Editing a nanobody against acylphosphatase

The target is acylphosphatase: MSEQTEDRRRAHVFVTGRVQGVFFRATTRDRAEAVGVDGWVRNLEDGRVEAVFEGTDEQVTEMVEFCHEGSPAASVEAVEVEREPPEGLSGFDVRR

The starting binder is a nanobody: EVQLVESGGGLVQAGGSLRLSCVASGISLSSGYTAWYRQPPGNERDWVATIIDDWTMYADSVKGRFTVSRDNAKNTLYLQMNSLEPEDTATYYCWDMKNGIWGQGTLVTVSS

This is the structural model for those sequences.
């Protein structure tokens, strides 16, 4: 079946709350590797976490839903999400 | 003059249904990210559901029971809540990402 690539999606995400210093980035990478999503995650100087997820609609949805929970020690207050055209990312990186 | 107003909350028995509405004024919901959050008594605000154009997402605790939708002609966001449980008791808020605003909330109480 060649239809799986028709729904490749990209989500650009900003996570607000107590989300730095709580293993958020590492937990995100581990989940992304398990789900099979491509992208990256980083801490912003303003205290937010920024991430990009590329994959199937289901993979991206799962990662955005994860961002609302975050890591066990995190307290997520809000998740901002923008849909963007895919860039063809490969692999998942922790940046900065 | 930009505001979001939730309505439709009330007291309902477990297993029942409610439909919440969030009417926007001063902004259009048709081109943006809108979401439902809820705050259980004495707890932090939790995410419930998000709609972005045709893309919908749900917290695990409400999947299969809640449906988010939007009526662009009425500039209104809806949350259809079925099979309600006591754990769904909370004040429900709508949120518009573009303008960073919250509604005032509508209380849902689910009795056992």
């Amino acid at each position: 079946m060649s239809e799986q690539t028709e729904d490749r999606r990209r989500a650009h995400v900003f996570v607000t709350g107590r989300v730095q210093g709580v293993f958020f980035r590492a937990t995100t990478r581990d989940r992304a590797e398990a789900v099979g999503v491509d992208g990256w995650v980083r801490n912003l100087e303003d205290g937010r976490v920024e991430a990009v997820f590329e994959g199937t609609d289901e993979q991206v949805t799962e990662m955005v839903e994860f961002c609302h929970e975050g890591s066990p020690a995190a307290s997520v207050e809000a998740v901002e999400v923008e849909r963007e055209p895919p860039e063809g990312l490969s692999g998942f990186d922790v940046r900065r | 003059e930009v505001q979001l107003v939730e309505s439709g909350g009330g007291l309902v028995q477990a297993g029942g249904s409610l439909r919440l509405s969030c009417v926007a004024s001063g902004i259009s919901l048709s081109s943006g990210y809108t979401a439902w959050y809820r705050q259980p008594p004495g707890n932090e605000r939790d995410w419930v559901a998000t709609i972005i154009d045709d893309w919908t997402m749900y917290a695990d605790s409400v999947k299969g029971r809640f449906t988010v939708s939007r009526d662009n002609a009425k500039n209104t966001l809806y949350l259809q809540m079925n099979s309600l449980e006591p754990e769904d008791t909370a004040t429900y808020y709508c949120w518009d990402m573009k303008n960073g605003i919250w509604g005032q909330g509508t209380l849902v109480t689910v009795s056992s």

Numbering runs sequentially along each chain rather than following an antibody scheme. Every structure here, and every gain, loss or tie in binding, is a computational estimate rather than a measurement.

The site spans a target helix, bearing V60, T61, V64, E65 and H68, and neighboring strands that include V79 to R83. In the binder's CDR1, Y33 hydrogen-bonds to the backbone of target V79. In CDR2, I52 rests on target V81, W55 lies across helix and strands, and M57 and Y58 meet the helix. In CDR3, M97 rests on target E80. Each variant is built on and compared with the parent sequence, meaning the best design so far.

1. Swap in T34L/M97E and the binder is predicted to bind much like the parent sequence. Binder position 34 makes no lasting contact as either residue. E97 rests on target E80 as methionine did, but brings two negative charges together. New packing by binder Y33 on target V79 and E80 may compensate. Neither edit is kept.

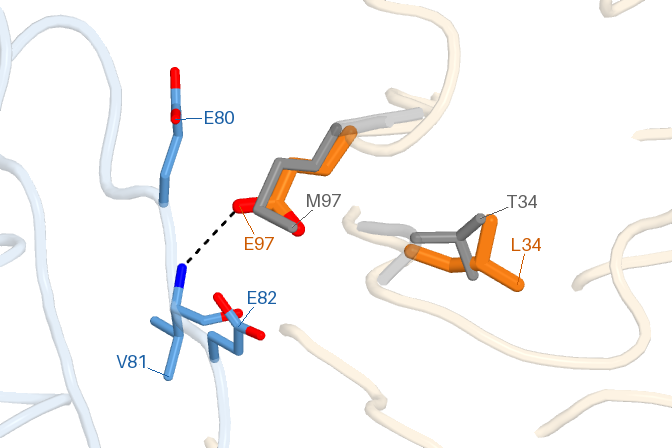
M97E and T34L near target E80, V81 and E82, with old side chains gray, new ones orange and target residues blue. The close-ups each come from a single predicted structure, whose polar contacts are dashed; only those that persist from model to model count as bonds in the text.

2. If the binder takes on T50A/D54N, its engagement with the target will likely be preserved. Binder T50 only grazes target H68, and alanine gives up that touch. N54 loses the aspartate's salt bridge to target R83, suggesting that this charge pair is dispensable here. The parent sequence stays.

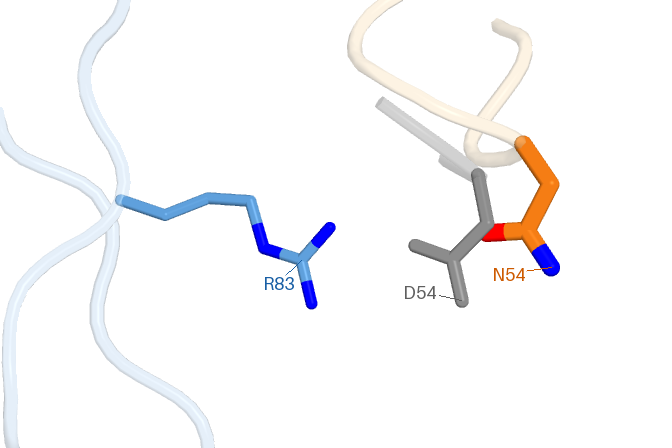
D54N beside target R83.

3. W55E on the target: probable severe impairment. The binder's tryptophan covers target A11, V60, T61, V64, V81 and R83, and hydrogen-bonds to T61. With glutamate, no reliable pose emerges. A small, charged side chain is presumably a poor cover for this largely nonpolar patch.

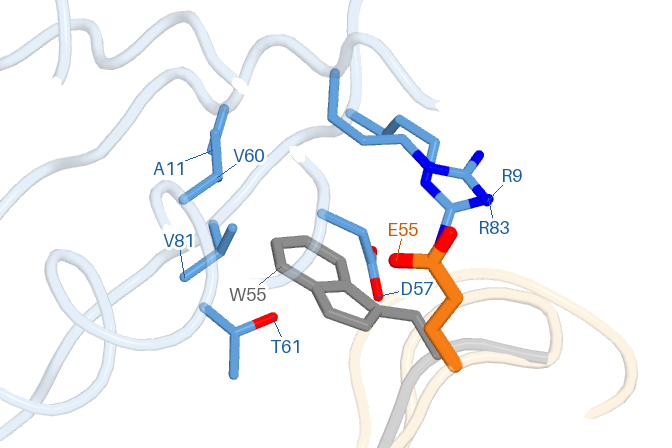
W55E overlaid on the parent pose, among target A11, V60, T61, V81 and R83.

4. What Y58L/M97G does to predicted binding is leave it about as is. Binder position 58 loses its backbone hydrogen bond to target E65, and G97 only brushes target E80. The pose shifts, and binder Y37 gains packing and a hydrogen bond with target H68, perhaps offsetting the losses. The edits are dropped.

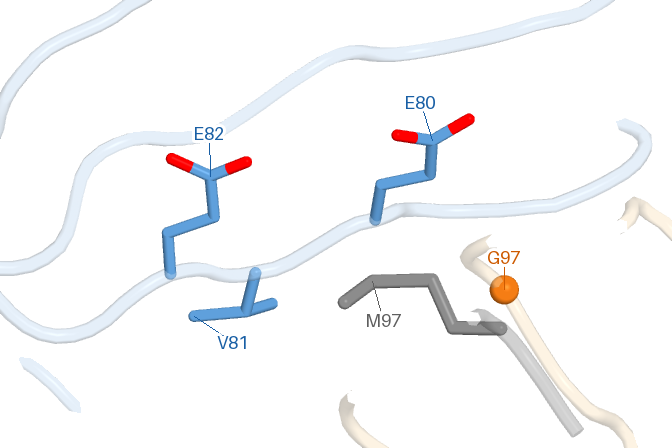
M97G near target E80, V81 and E82.

5. Swapping in Y33W/D54W is expected to leave a weaker binder. The original residues hydrogen-bond to the backbone of target V79 and pair with target R83, respectively. The variant has no dependable pose. Two bulky rings may be hard to accommodate, but neither edit can be blamed individually.

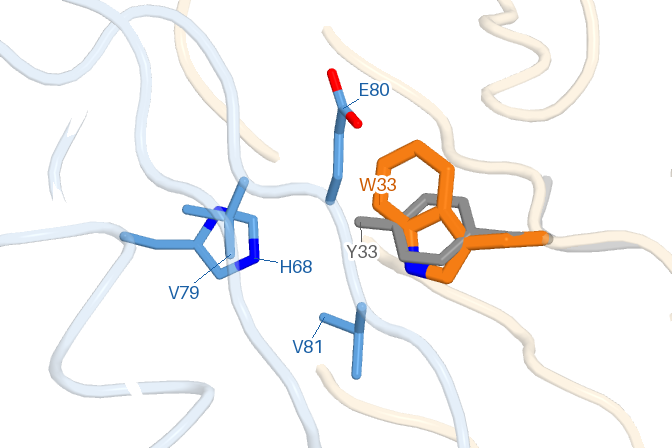
Y33W with target H68, V79, E80 and V81.

6. Swap in T50P and the modelled binder ends up far weaker, with no trustworthy pose. The threonine's contact with target H68 is marginal, and alanine is tolerated in variant 2. Proline therefore probably does its damage by distorting the binder's own backbone.

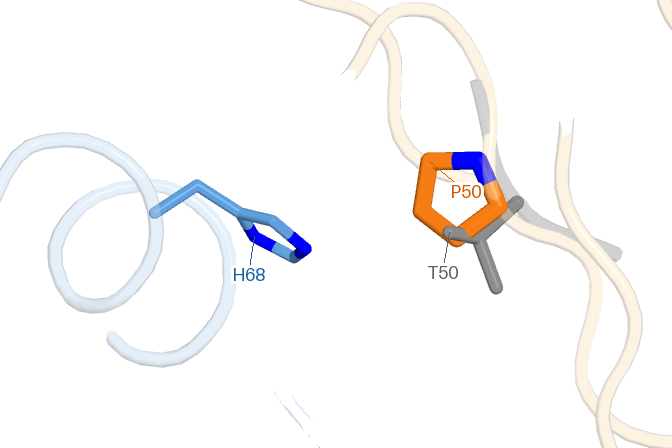
T50P overlaid on the parent pose, beside target H68.

7. If the binder takes on I52R, its engagement will likely be badly impaired. Isoleucine makes a compact nonpolar contact with target V81, whereas arginine yields no credible pose. Its length and positive charge seem ill suited to a spot beside that valine and target R83.

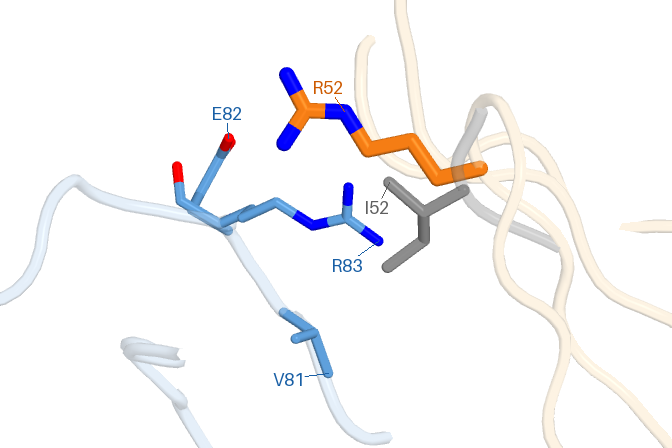
I52R overlaid on the parent pose, near target V81, E82 and R83.

8. T34L/M97Q on the target: probable large improvement. Binder L34 again makes no lasting contact. Q97 keeps the packing on target E80 and adds a hydrogen bond to the backbone of target V81. Variant 1 differs only in having glutamate at 97, so the neutral amide, which can donate hydrogen bonds and avoids repulsion, appears to matter. Whether L34 helps is unresolved. Both edits enter the parent sequence.

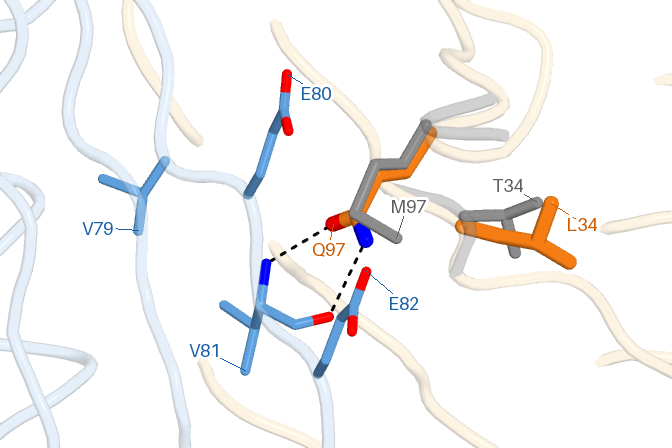
M97Q and T34L near target V79 to E82.

9. What M57L/G100K does to computed binding is leave it roughly unchanged. Binder L57 keeps the methionine's contacts with target V64 and E65 and adds T61. K100 forms a salt bridge with target E80, where glycine had no contact. However, binder Y37 and W95 lose their packing on target A78 and E80, respectively, which may cancel any gain. Neither edit is retained.

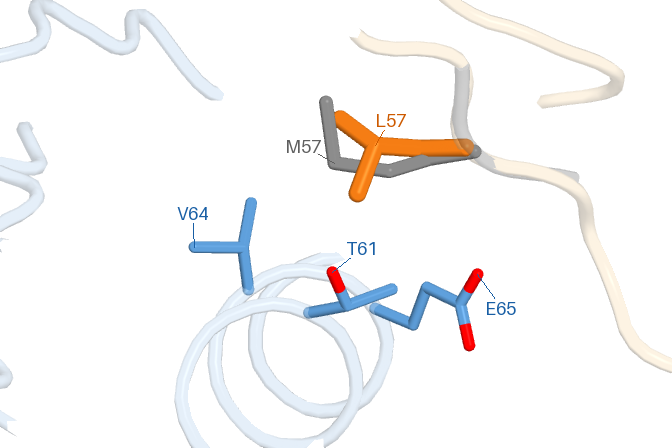
M57L against target T61, V64 and E65.

10. Swapping in I52L is predicted to leave a much weaker binder. Leucine still rests on target V81, so that contact does not explain the drop. Elsewhere, binder Y33, Y37 and W95 lose packing along the target strand. Moving the side chain's branch point may disturb how the surfaces fit.

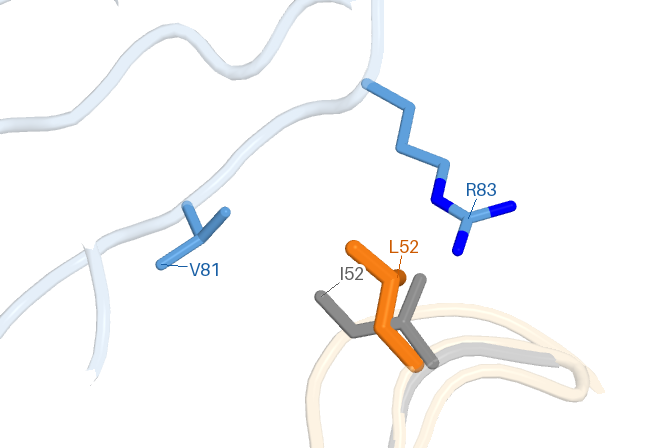
I52L beside target V81 and R83.

11. Swap in W55T and predicted binding ends up far weaker. Threonine hydrogen-bonds to target R83 but gives up the ring's packing on target V60, T61, V64, V81 and R83. Binder Y58 also loses its bond to target E65. Together with variant 3, this suggests that the patch needs broad nonpolar cover.

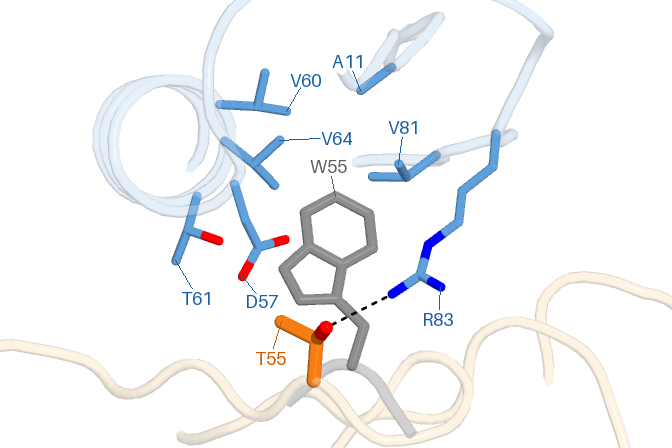
W55T among target V60, T61, V64, V81 and R83.

12. If the binder takes on I52Y, its engagement will likely be sharply reduced. Tyrosine reaches beyond target V81 to E82 and R83 and hydrogen-bonds to the R83 backbone. Meanwhile, binder W55 loses contact with V81 and binder Y33 with E82, so the larger ring may be displacing useful neighbors.

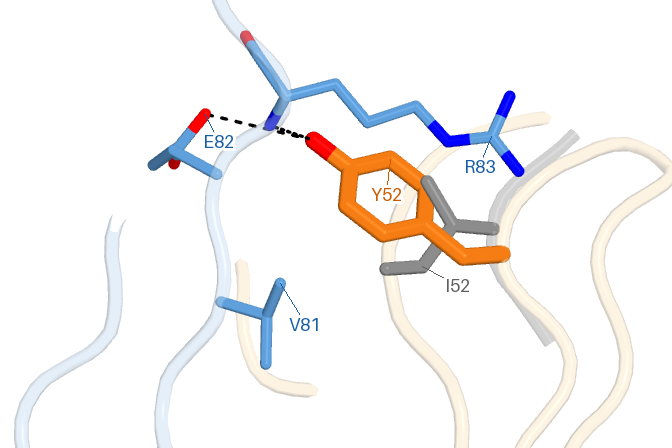
I52Y along target V81, E82 and R83.

13. I52M on the target: probable major impairment. Methionine also extends from target V81 to E82 and R83, while binder Y33 and Y37 lose packing on the strand. Given every replacement tried here, isoleucine's particular shape seems to count for more than reach or hydrophobicity alone.

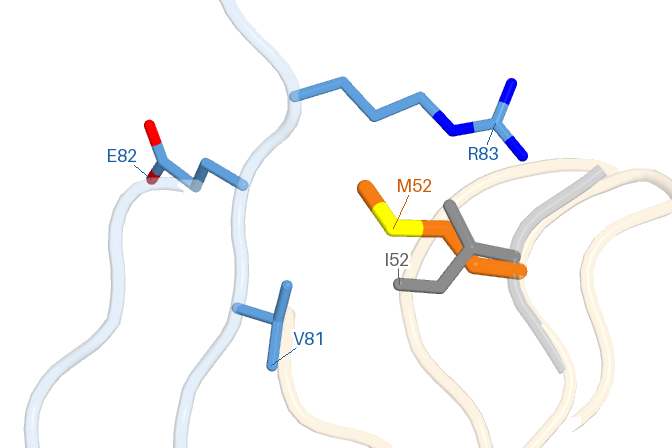
I52M along target V81, E82 and R83.

14. What D54F/Q97E does to modelled binding is weaken it greatly. Binder F54 loses the salt bridge to target R83 and finds no replacement. E97 loses the hydrogen bond to the backbone of target V81 and sets its charge beside target E80. This fits the contrast between variants 1 and 8, though F54 may share the blame.

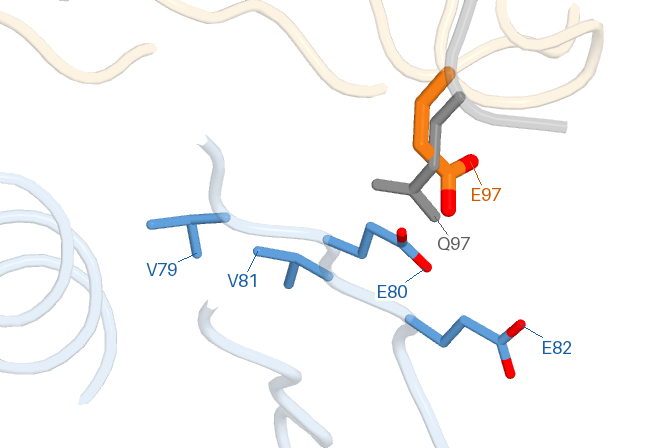
Q97E near target V79 to E82.

15. Swapping in Y33Q is expected to leave a much stronger binder. In the parent sequence, the tyrosine lies on target V81 and E82 and bonds to the R83 backbone. Glutamine instead hydrogen-bonds to the backbone at both V79 and V81, and packs on E80 and V81. An amide can donate and accept at once, which plausibly suits a strand's exposed backbone. Binder Q97 moves its hydrogen bond from target V81 to E80. Y33Q joins the parent sequence.

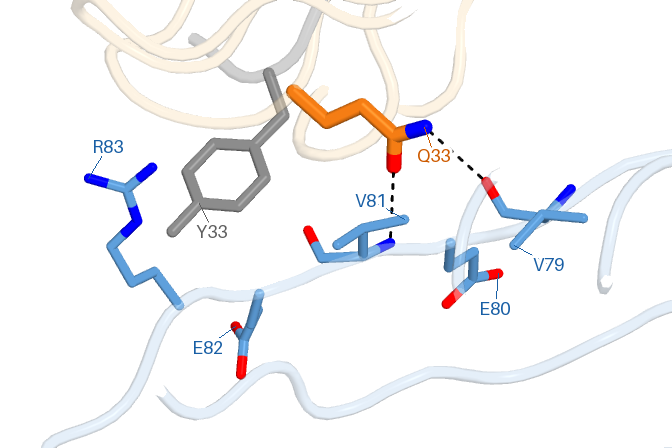
Y33Q along target V79 to R83.

16. Swap in I52M/Y58V and the binder is predicted to end up far weaker. Binder M52 again spreads over target V81, E82 and R83, while V58 loses the backbone hydrogen bond to target E65. I52M is harmful alone in variant 13 and could account for this result, leaving the effect of V58 unclear.

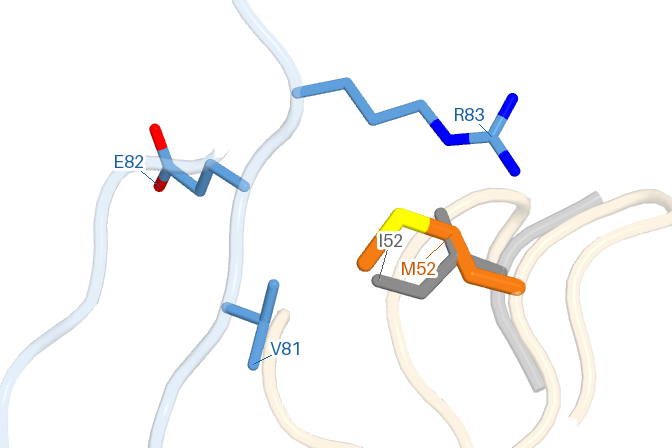
I52M beside target V81, E82 and R83.

17. If the binder takes on Q97F, its engagement will likely be greatly impaired. Phenylalanine packs on target A78, V79 and E80 but cannot keep the glutamine's hydrogen bond to E80. Binder Y37 loses its bond to the target V79 backbone, and binder W95 its packing on E80, suggesting that the ring crowds them.

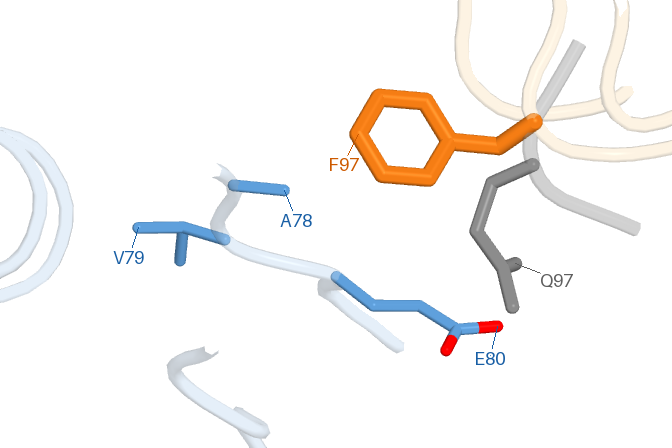
Q97F against target A78, V79 and E80.

18. T50H on the target: probable impairment. Threonine only skims target H68, and histidine adds merely glancing contacts with target V79 and V81. Binder Q33 loses both backbone hydrogen bonds and its packing on target E80, so the added bulk may unseat it. The parent sequence stays.

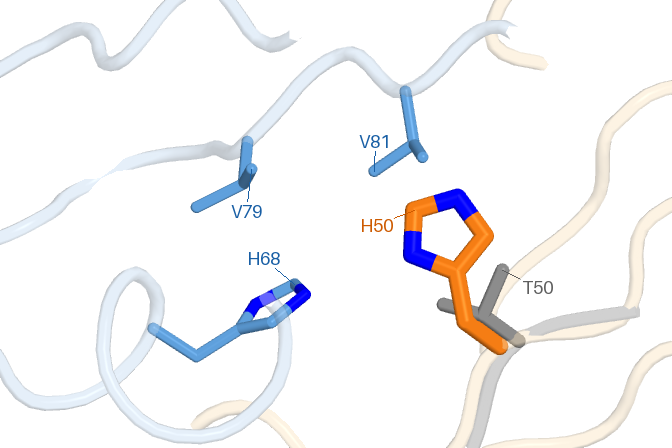
T50H near target H68, V79 and V81.

The best design overall is variant 15, which carries Y33Q/T34L/M97Q and is predicted, with a confidently modelled interface, to bind far better than the starting nanobody: EVQLVESGGGLVQAGGSLRLSCVASGISLSSGQLAWYRQPPGNERDWVATIIDDWTMYADSVKGRFTVSRDNAKNTLYLQMNSLEPEDTATYYCWDQKNGIWGQGTLVTVSS

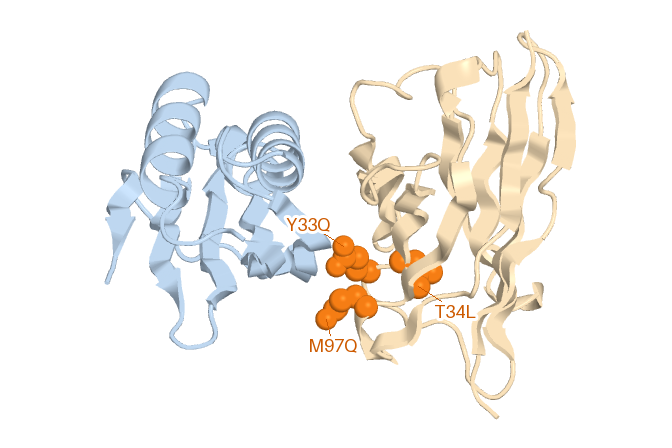
The final complex, with the target pale blue, the binder pale orange and side chains that differ from the start shown as orange spheres.

For this target, the predictions favor neutral hydrogen-bonding side chains along the V79 to V81 strand. On the binder, that means glutamine at 33 to meet the target backbone and glutamine at 97 to meet target E80, supported by Y37 and W95. They also favor binder W55 as a broad cover for the patch around target V60, V64 and V81, and specifically isoleucine at 52 against V81. Binder W47, M57, Y58 and K63 complete the interface around target E65, though 57 and 58 each tolerate leucine in paired edits.

The predictions argue against replacing binder I52, putting a small polar or charged residue at 55, placing an acid or an aromatic ring at 97, and introducing proline or bulk at 50. Salt bridges from binder positions 54 and 100 show no clear benefit, and extra contacts appear to help only when the neighboring side chains keep their fit.